# Reading a nanobody interface on a bacterial toxin

The target is a toxin from Sphingomonadaceae, or possibly one domain of it.

Target sequence: MSGYRLSKAAADDLARIAEYTVETFGPAQALAYRDSLISTFEFLAENPRAARLRNELTPPVRMHPHKPHLIIYSVEDDAILIVRIRHGREDWISEASDE

Starting nanobody: QVQLVESGGGLVQAGGSLRLSCAASRRSIILFPVAWFRQAPGKEREFVAKISSDGSSTTYGDSVKGRFTISRDNAEYLVYLQMDSLKPEDTAVYYCAASPLLGVSTSPEGYVYWGQGTQVTVSS

Predicted structure:
């Protein structure tokens, strides 16, 4: 049991990142990147207010950078919910964009 | 859009063996822990076995420990469940499931991607 959960959309985002990194950099580097993302999720779970709440957004969310990606999350009862994992700022603005 | 497809189910006599396979549509499966669950008629989905993405860690449900072995072939994007010493109580639909997270759960709620299932029937 971890202090974070992934939405279905975020799980799909992670799967797309995994596919891209395996194809582009090979399995070893893809594993390393996945592990670094997971470590950041764990950090955010332990420090839920590490990123400021973006009240100007609908719905309000928190955003934490991780290399070329942006981890978008919200704080819930006992944990954080990873809402999306987007490529830079552009991806979260372009909600209609697909991989 | 990871899609999972189970195969290898069928009818087998008690004491027999079957090997189930789980094929993934995407290469990214090699980064995901995978589990097998089963569901007998009138019962809830039961955890059977799970395996880490690199295959180094495995966990089994108490009812199958010592009889079933989970393994994976990441070169072929396959996960297997070897089922030995089968009992009528093992009769169920078997599902493979995958999660993009580490530290996979033994609960169905921890898994995002599911196959359609394959029927295993063990006769006395």
């Amino acid at each position: 049991m971890s202090g974070y959960r992934l939405s279905k959309a975020a799980a799909d985002d992670l799967a797309r990142i995994a596919e891209y990194t395996v194809e582009t950099f090979g399995p070893a580097q893809a594993l390393a990147y996945r592990d670094s993302l997971i470590s950041t999720f764990e950090f955010l779970a332990e420090n839920p207010r590490a990123a400021r709440l973006r009240n100007e957004l609908t719905p309000p969310v928190r955003m934490h950078p991780h290399k070329p990606h942006l981890i978008i999350y919200s704080v819930e009862d006992d944990a954080i919910l990873i809402v999306r994992i987007r490529h830079g700022r552009e991806d979260w603005i372009s909600e209609a964009s697909d991989e | 859009q990871v899609q999972l497809v189970e195969s290898g189910g069928g009818l087998v006599q008690a004491g027999g063996s079957l090997r189930l396979s789980c094929a993934a549509s995407r290469r990214s499966i090699i980064l995901f822990p995978v589990a097998w669950f089963r569901q007998a008629p009138g019962k809830e989905r039961e955890f059977v076995a799970k395996i880490s993405s690199d295959g180094s860690s495995t966990t089994y449900g108490d009812s199958v420990k010592g009889r079933f072995t989970i393994s994976r072939d990441n070169a072929e994007y396959l996960v297997y469940l070897q089922m030995d010493s089968l009992k009528p109580e093992d009769t169920a639909v078997y599902y493979c499931a995958a999660s993009p997270l580490l530290g996979v759960s033994t609960s169905p709620e921890g898994y995002v991607y599911w196959g359609q299932g394959t029927q295993v029937t063990v006769s006395s």

The site is mostly helical, running from target Lys8 to Ile38, with Tyr4 and Leu6 on a neighbouring strand. The nanobody meets it mainly through its CDR1 and CDR3 loops. Numbering is sequential along each chain, without an antibody scheme.

All structures and binding outcomes here are computed predictions, not measurements. Each round mutates the baseline, the best design so far, and is compared with it. Residues belong to the nanobody unless marked as the target's.

## CDR3 and its surroundings

Q: Round 1 mutates leucine 102 to proline in CDR3, where the leucine rests on target Ile38. What happens?

A: The mutation is predicted to strengthen binding and joins the baseline. Pro102 keeps target Ile38 and adds Arg34, although Ser28 and Ser53 lose hydrogen bonds to the target. The ring may steady the loop against the helix.

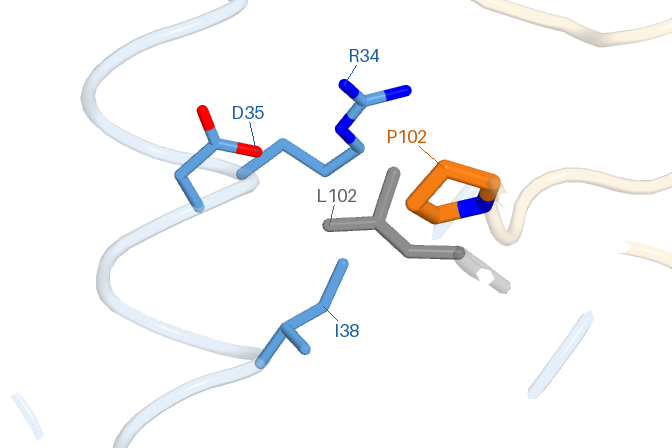
Leucine 102 to proline beside target Arg34 and Ile38, with the old side chain gray, the new orange and the target blue. Here and below, any dashes link polar atoms that lie close in one sampled model; the text counts only contacts that most of the models share.

Q: Pro100 in CDR3 lies against target Ala11 and Leu14. How does round 2, proline 100 to isoleucine, fare?

A: It is expected to reduce affinity. Ile100 adds target Ala15, but Leu101, Pro102 and Val112 each lose packing. Proline's compact, rigid ring probably helps position these neighbours.

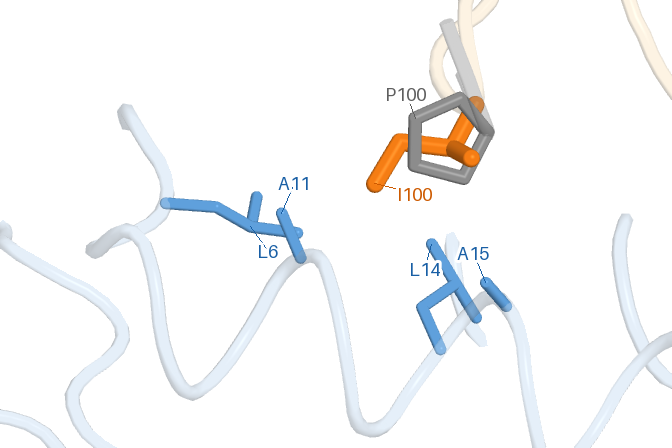
Proline 100 to isoleucine, with target Ala11, Leu14 and Ala15.

Q: Round 3 combines proline 100 to tyrosine with leucine 101 to phenylalanine. Pro100 touches target Ala11 and Leu14; Leu101 touches target Tyr4, Leu6, Leu14 and Ile38. What follows?

A: The pair is predicted to weaken binding. Phe101 adds target Phe41, and Tyr100 trades target Ala11 for Ala18 and Arg34, while Pro102 and Val112 lose contacts. The added bulk may displace the loop, though neither mutation is isolated.

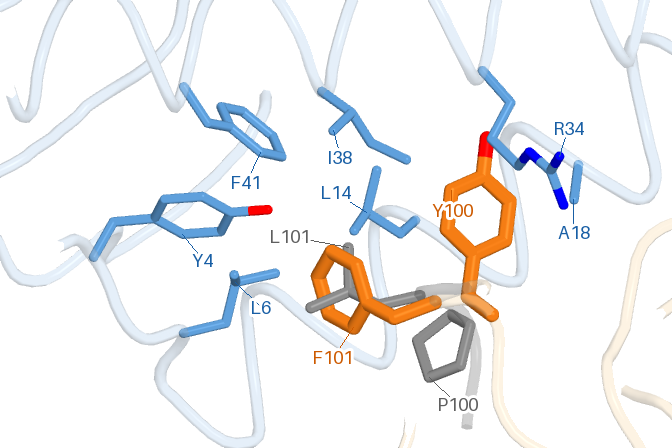
Proline 100 to tyrosine and leucine 101 to phenylalanine, with target Leu14, Arg34 and Phe41.

Q: Round 4 makes serine 28 to lysine and proline 100 to valine. Ser28, in CDR1, lies against target Ala18 and Glu19, and Pro100 against target Ala11 and Leu14. What results?

A: A large drop in affinity is expected. The model cannot place the nanobody reliably, so the new contacts are unknown. Either mutation could be responsible.

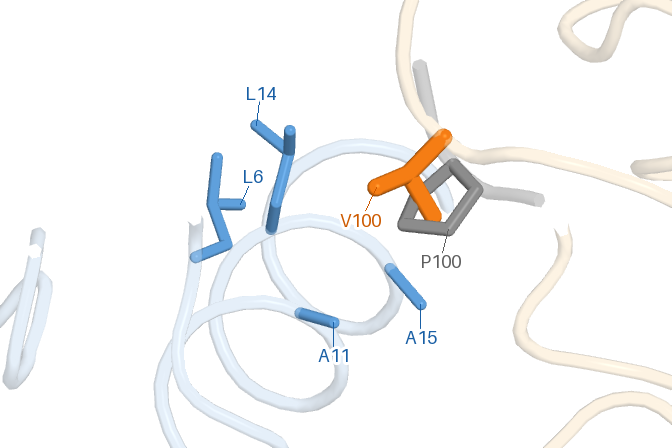
Proline 100 to valine, with target Ala11 and Leu14.

Q: Leu101 covers the hydrophobic patch of target Tyr4, Leu6, Leu14 and Ile38. What does round 5, leucine 101 to valine, do?

A: Predicted binding is about unchanged, and the baseline stays. Val101 retains only target Leu6 and Ile38, suggesting that a smaller hydrophobic group suffices.

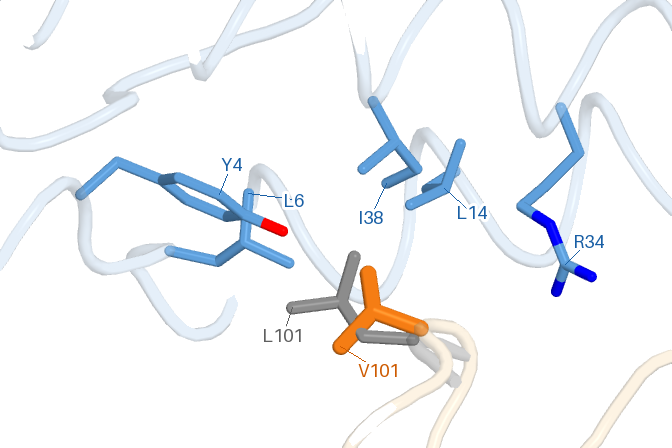
Leucine 101 to valine, with target Tyr4, Leu6, Leu14 and Ile38.

Q: Round 6 pairs proline 100 to leucine with proline 102 to tyrosine. Pro100 touches target Ala11 and Leu14, and Pro102 target Arg34 and Ile38. How does the design respond?

A: The mutations are predicted to weaken binding severely, leaving no trustworthy arrangement of the complex. Lost rigidity or added bulk at either position could explain it.

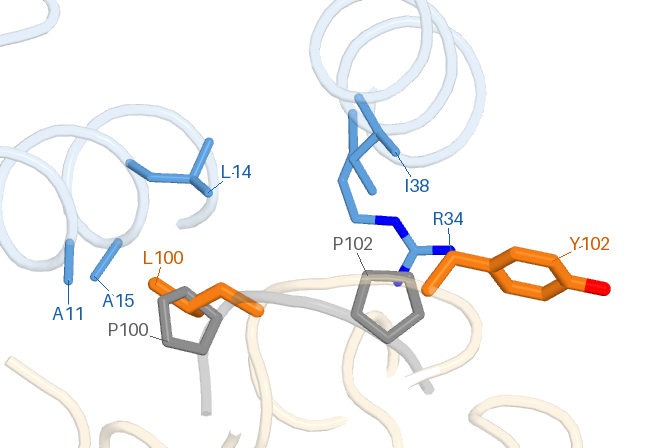
Proline 100 to leucine and proline 102 to tyrosine, with target Leu14, Arg34 and Ile38.

## CDR1 and the helical face

Q: Leu31 nestles among target Ala18, Val22, Ala30 and Leu31, and its backbone hydrogen-bonds to target Arg34. What comes of round 7, leucine 31 to arginine?

A: Affinity is expected to fall sharply, and the nanobody's placement becomes uncertain. A charge probably suits this hydrophobic pocket poorly, especially beside the target's own arginine.

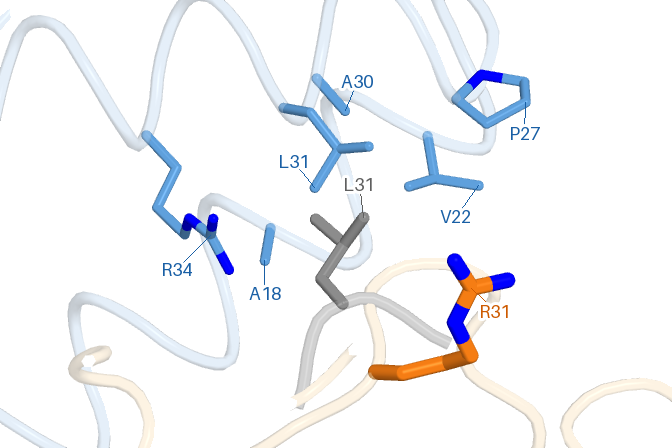
Leucine 31 to arginine, with target Ala18, Val22, Leu31 and Arg34.

Q: Round 8 tries leucine 31 to methionine in the same pocket. What changes?

A: Expected affinity stays about level, so leucine remains. Met31 keeps the pocket contacts and backbone bond and also packs against target Arg34, while Arg26, Leu101 and Val112 lose some packing. Hydrophobic character seems to matter more than exact shape.

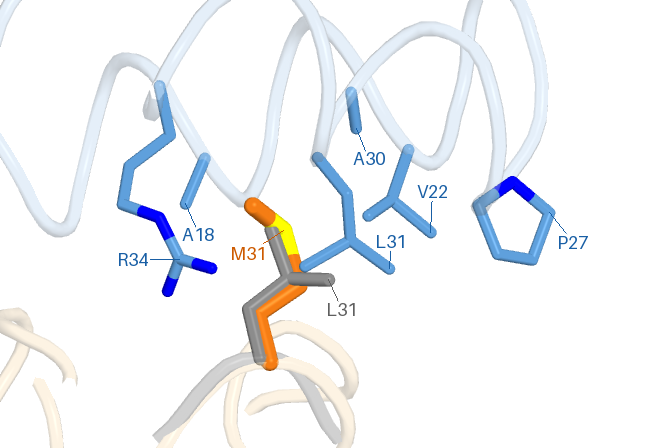
Leucine 31 to methionine, with target Ala18, Val22, Leu31 and Arg34.

Q: Arg26 forms a salt bridge with target Glu19, and Ile30 leans on target Pro27. Round 9 makes arginine 26 to serine and isoleucine 30 to glutamate. What is the effect?

A: Predicted binding hardly moves, and neither mutation is kept. Ser26 only grazes target Glu19, while Glu30 still meets target Pro27. The salt bridge appears dispensable, unless the two effects cancel.

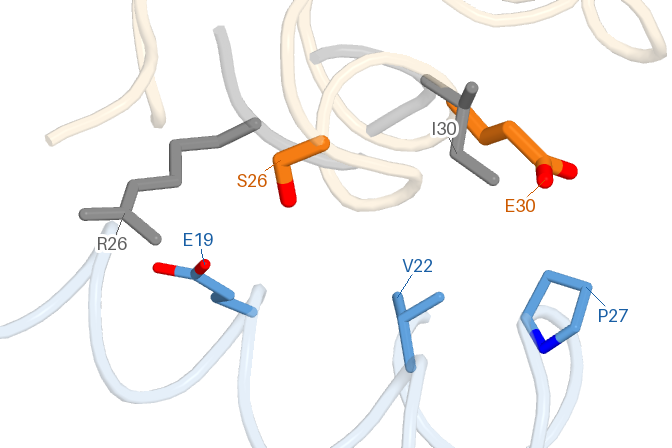
Arginine 26 to serine and isoleucine 30 to glutamate, with target Glu19 and Pro27.

## Both loops around the target's Ala11 to Glu19 stretch

Q: Round 10 makes proline 100 to phenylalanine, over target Ala11 and Leu14. How does it compare?

A: This mutation is predicted to weaken binding. Phe100 exchanges target Ala11 for Arg34, while Leu101 loses target Leu14 and Pro102 loses target Arg34. The aromatic ring seems to gain contact at its neighbours' expense.

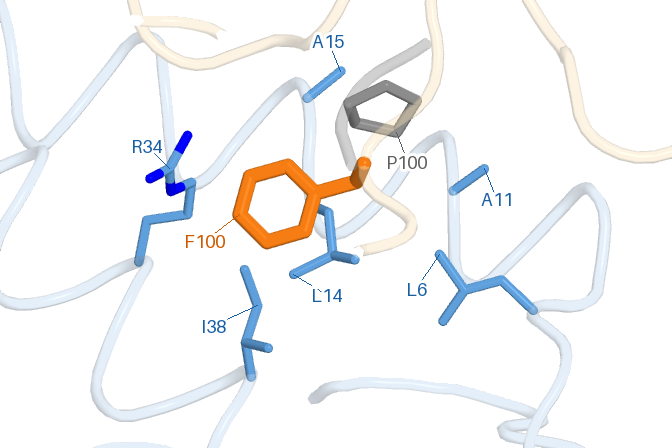
Proline 100 to phenylalanine, with target Ala11, Leu14 and Arg34.

Q: Round 11 mutates arginine 26 to glutamine, at the salt bridge with target Glu19. What happens?

A: The mutation is expected to enhance affinity and is carried forward. Gln26 still packs against target Glu19, which now hydrogen-bonds to the backbones of Arg27 and Ser28. Glutamine may leave that carboxylate freer to engage the loop.

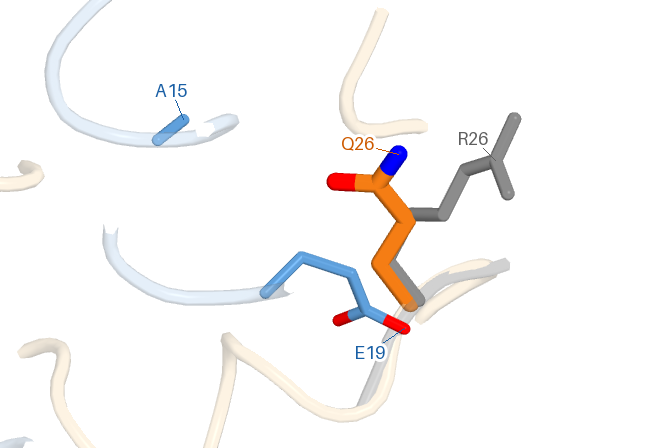
Arginine 26 to glutamine, with target Ala15 and Glu19.

Q: Pro102 rests on target Arg34 and Ile38. What does round 12, proline 102 to leucine, do?

A: The reversal is predicted to weaken binding greatly. Leu102 keeps only target Ile38, Leu101 loses target Leu14 and Ile38, and Gln1 leaves target Asp12. As in round 1, proline appears to organize the loop.

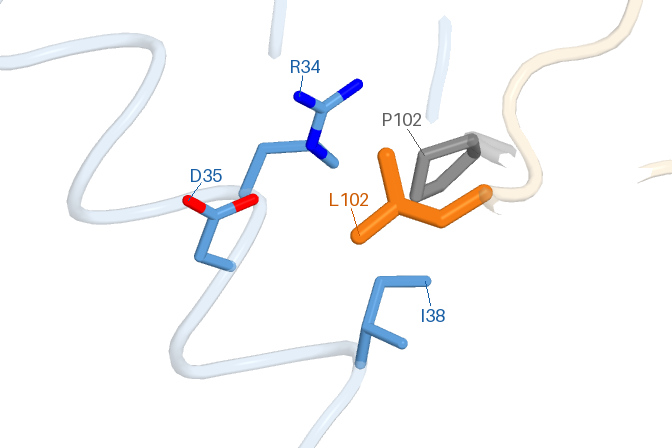
Proline 102 to leucine, with target Arg34 and Ile38.

Q: Round 13 combines leucine 101 to valine with valine 112 to aspartate. Leu101 now touches target Leu6, Leu14 and Ile38; Val112, also in CDR3, touches target Lys8 and Ala11. What follows?

A: Together they are predicted to strengthen binding, and both enter the baseline. Val101 keeps target Leu6 and Ile38, and Asp112 keeps target Ala11. Valine alone was neutral on an earlier baseline, which points tentatively to aspartate. Attraction to target Lys8 is conceivable, but no salt bridge appears, and the contacts do not explain the gain.

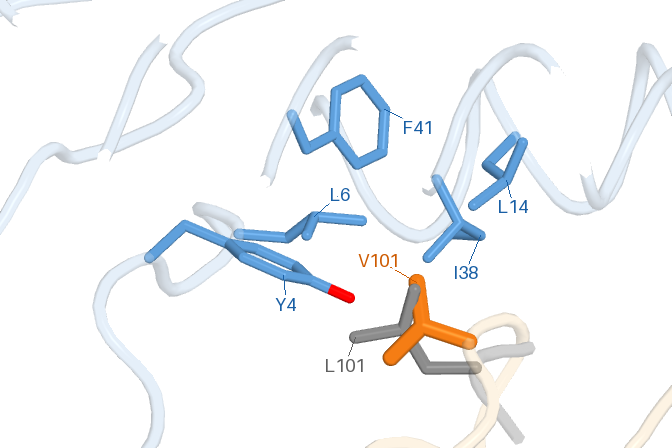
Leucine 101 to valine, with target Leu6, Leu14 and Ile38.

Q: Round 14 repeats proline 100 to isoleucine on this baseline, where Pro100 still touches target Ala11 and Leu14. What results?

A: It is expected to reduce affinity steeply. Ile100 shifts from target Ala11 to Ala15, which Phe32 loses. Again, replacing proline seems to disturb nearby packing.

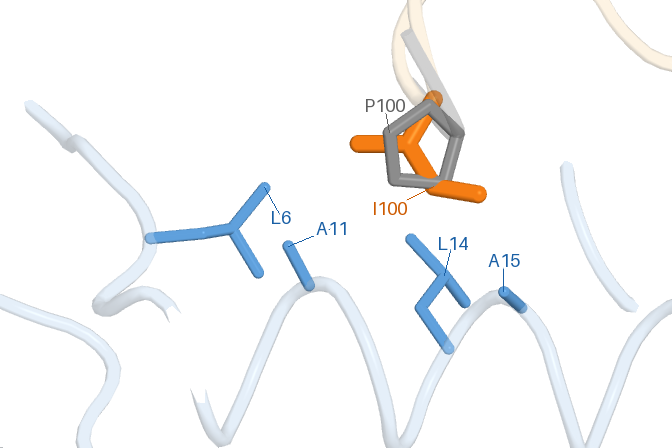
Proline 100 to isoleucine, with target Ala11, Leu14 and Ala15.

Q: Asp112 sits against target Ala11. How does round 15, aspartate 112 to lysine, fare?

A: Lysine is predicted to weaken binding. It forms a salt bridge with target Asp12, and Gln1, Ser53 and Pro100 gain contacts, but Arg27 and Ser28 lose their hydrogen bonds to target Glu19. The nanobody may shift at CDR1's expense.

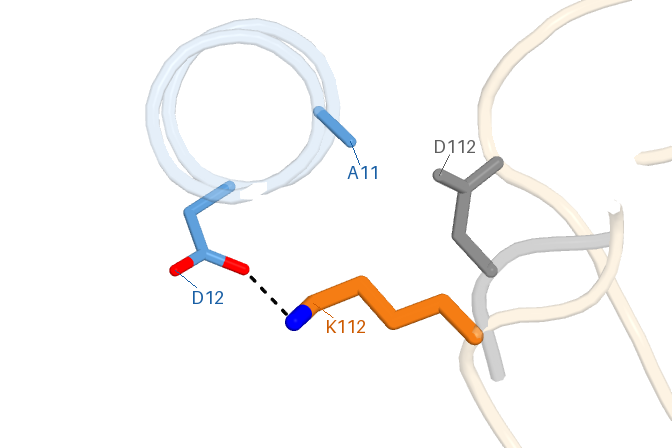
Aspartate 112 to lysine, with target Ala11 and Asp12.

## CDR1 and its junction with CDR3

Q: Ser28 packs against target Ala18 and Glu19, hydrogen-bonding to the latter through backbone and side chain. What comes of round 16, serine 28 to arginine?

A: Affinity is expected to drop heavily, with no dependable binding geometry. Despite the favorable charge, a long side chain probably lacks room here, which would also fit lysine in round 4.

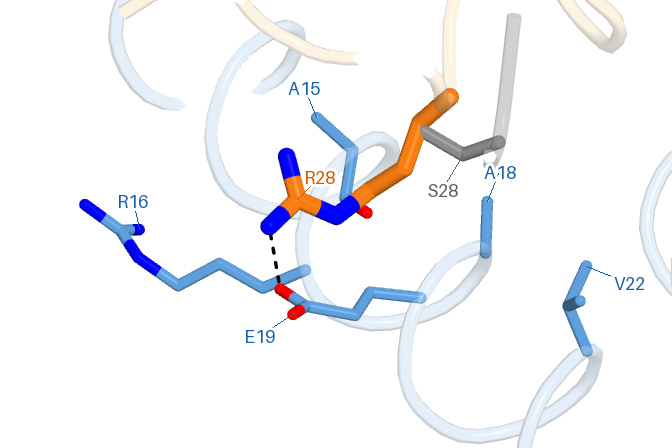
Serine 28 to arginine, with target Ala18 and Glu19.

Q: Pro33 in CDR1 makes no lasting contact with the target. What does round 17, proline 33 to valine, do?

A: Predicted affinity is essentially unchanged, and proline stays. Val33 makes no lasting contact either, and Phe32 loses target Ala18, apparently at little cost.

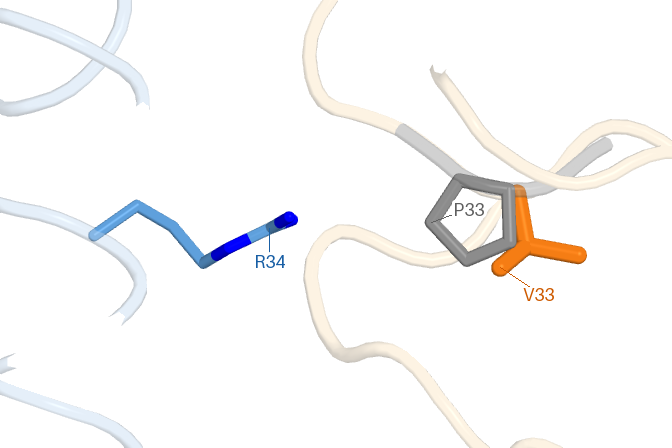
Proline 33 to valine, with target Arg34.

Q: Round 18 tries proline 33 to threonine at that same non-contacting position. What happens?

A: Threonine is predicted to strengthen binding and joins the baseline. Like valine, it has no steady target contact, and Phe32 loses target Ala18. The contacts do not explain the difference, though the hydroxyl might support the loop internally.

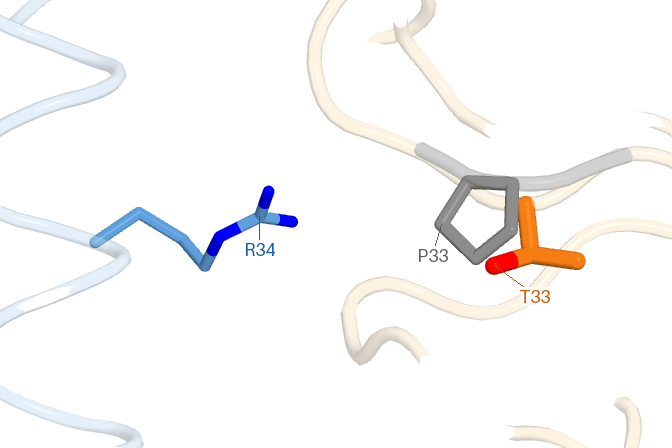
Proline 33 to threonine, with target Arg34.

Q: Round 19 makes isoleucine 30 to methionine and proline 100 to methionine. Ile30 now touches target Val22 and Pro27, and Pro100 target Ala11 and Leu14. What is the effect?

A: The pair is expected to reduce affinity and is not kept. Met30 loses target Val22. Met100 trades target Ala11 for Ala15, Ala18 and Arg34, with a backbone bond to the last, while Val101 slides from target Leu6 and Ile38 to Tyr4. CDR3 may again be displaced, though neither mutation is isolated.

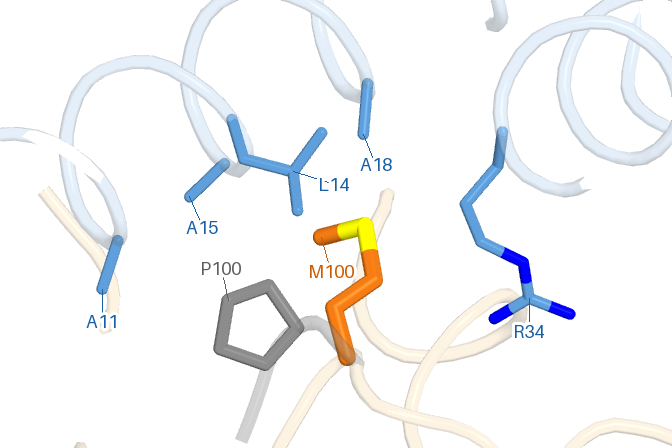
Proline 100 to methionine, with target Leu14, Ala18 and Arg34.

## What the target asks of a binder

The best design comes from round 18 and carries Gln26, Thr33, Val101, Pro102 and Asp112. It is predicted to bind far more strongly than the starting nanobody, with a confidently modelled interface.

Final nanobody: QVQLVESGGGLVQAGGSLRLSCAASQRSIILFTVAWFRQAPGKEREFVAKISSDGSSTTYGDSVKGRFTISRDNAEYLVYLQMDSLKPEDTAVYYCAASPVPGVSTSPEGYDYWGQGTQVTVSS

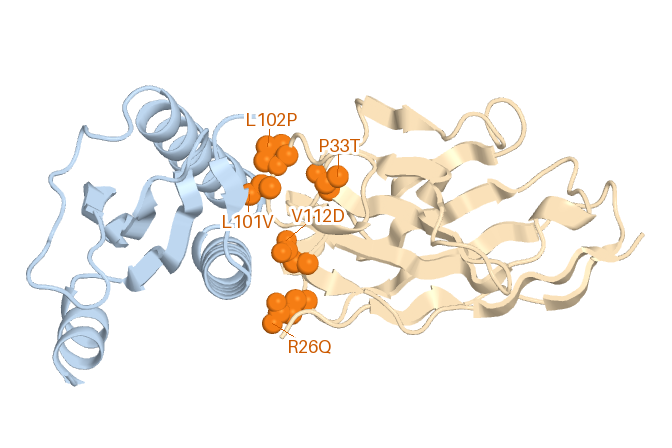
The final complex, with the target pale blue, the nanobody pale orange and the mutated side chains as orange spheres.

In CDR3, the predictions favor proline at 100 against target Ala11 and Leu14, and proline at 102 against target Arg34 and Ile38. Between them, valine or leucine suits target Leu6 and Ile38. Aspartate is preferred to lysine at 112. Tyr113, never varied, hydrogen-bonds to target Asp12 and the backbone of target Ala11.

In CDR1, they favor leucine or methionine at 31 for the pocket around target Ala18 and Val22. Glutamine at 26 and a small serine at 28 accompany the loop's hydrogen bonds to target Glu19, while the unvaried Arg27 pairs with target Glu23. Threonine at 33 seems to help indirectly.

The predictions argue against replacing either CDR3 proline, placing arginine in the hydrophobic pocket, or putting a long basic side chain at 28. They also discourage adding a contact or salt bridge that costs neighbouring residues theirs.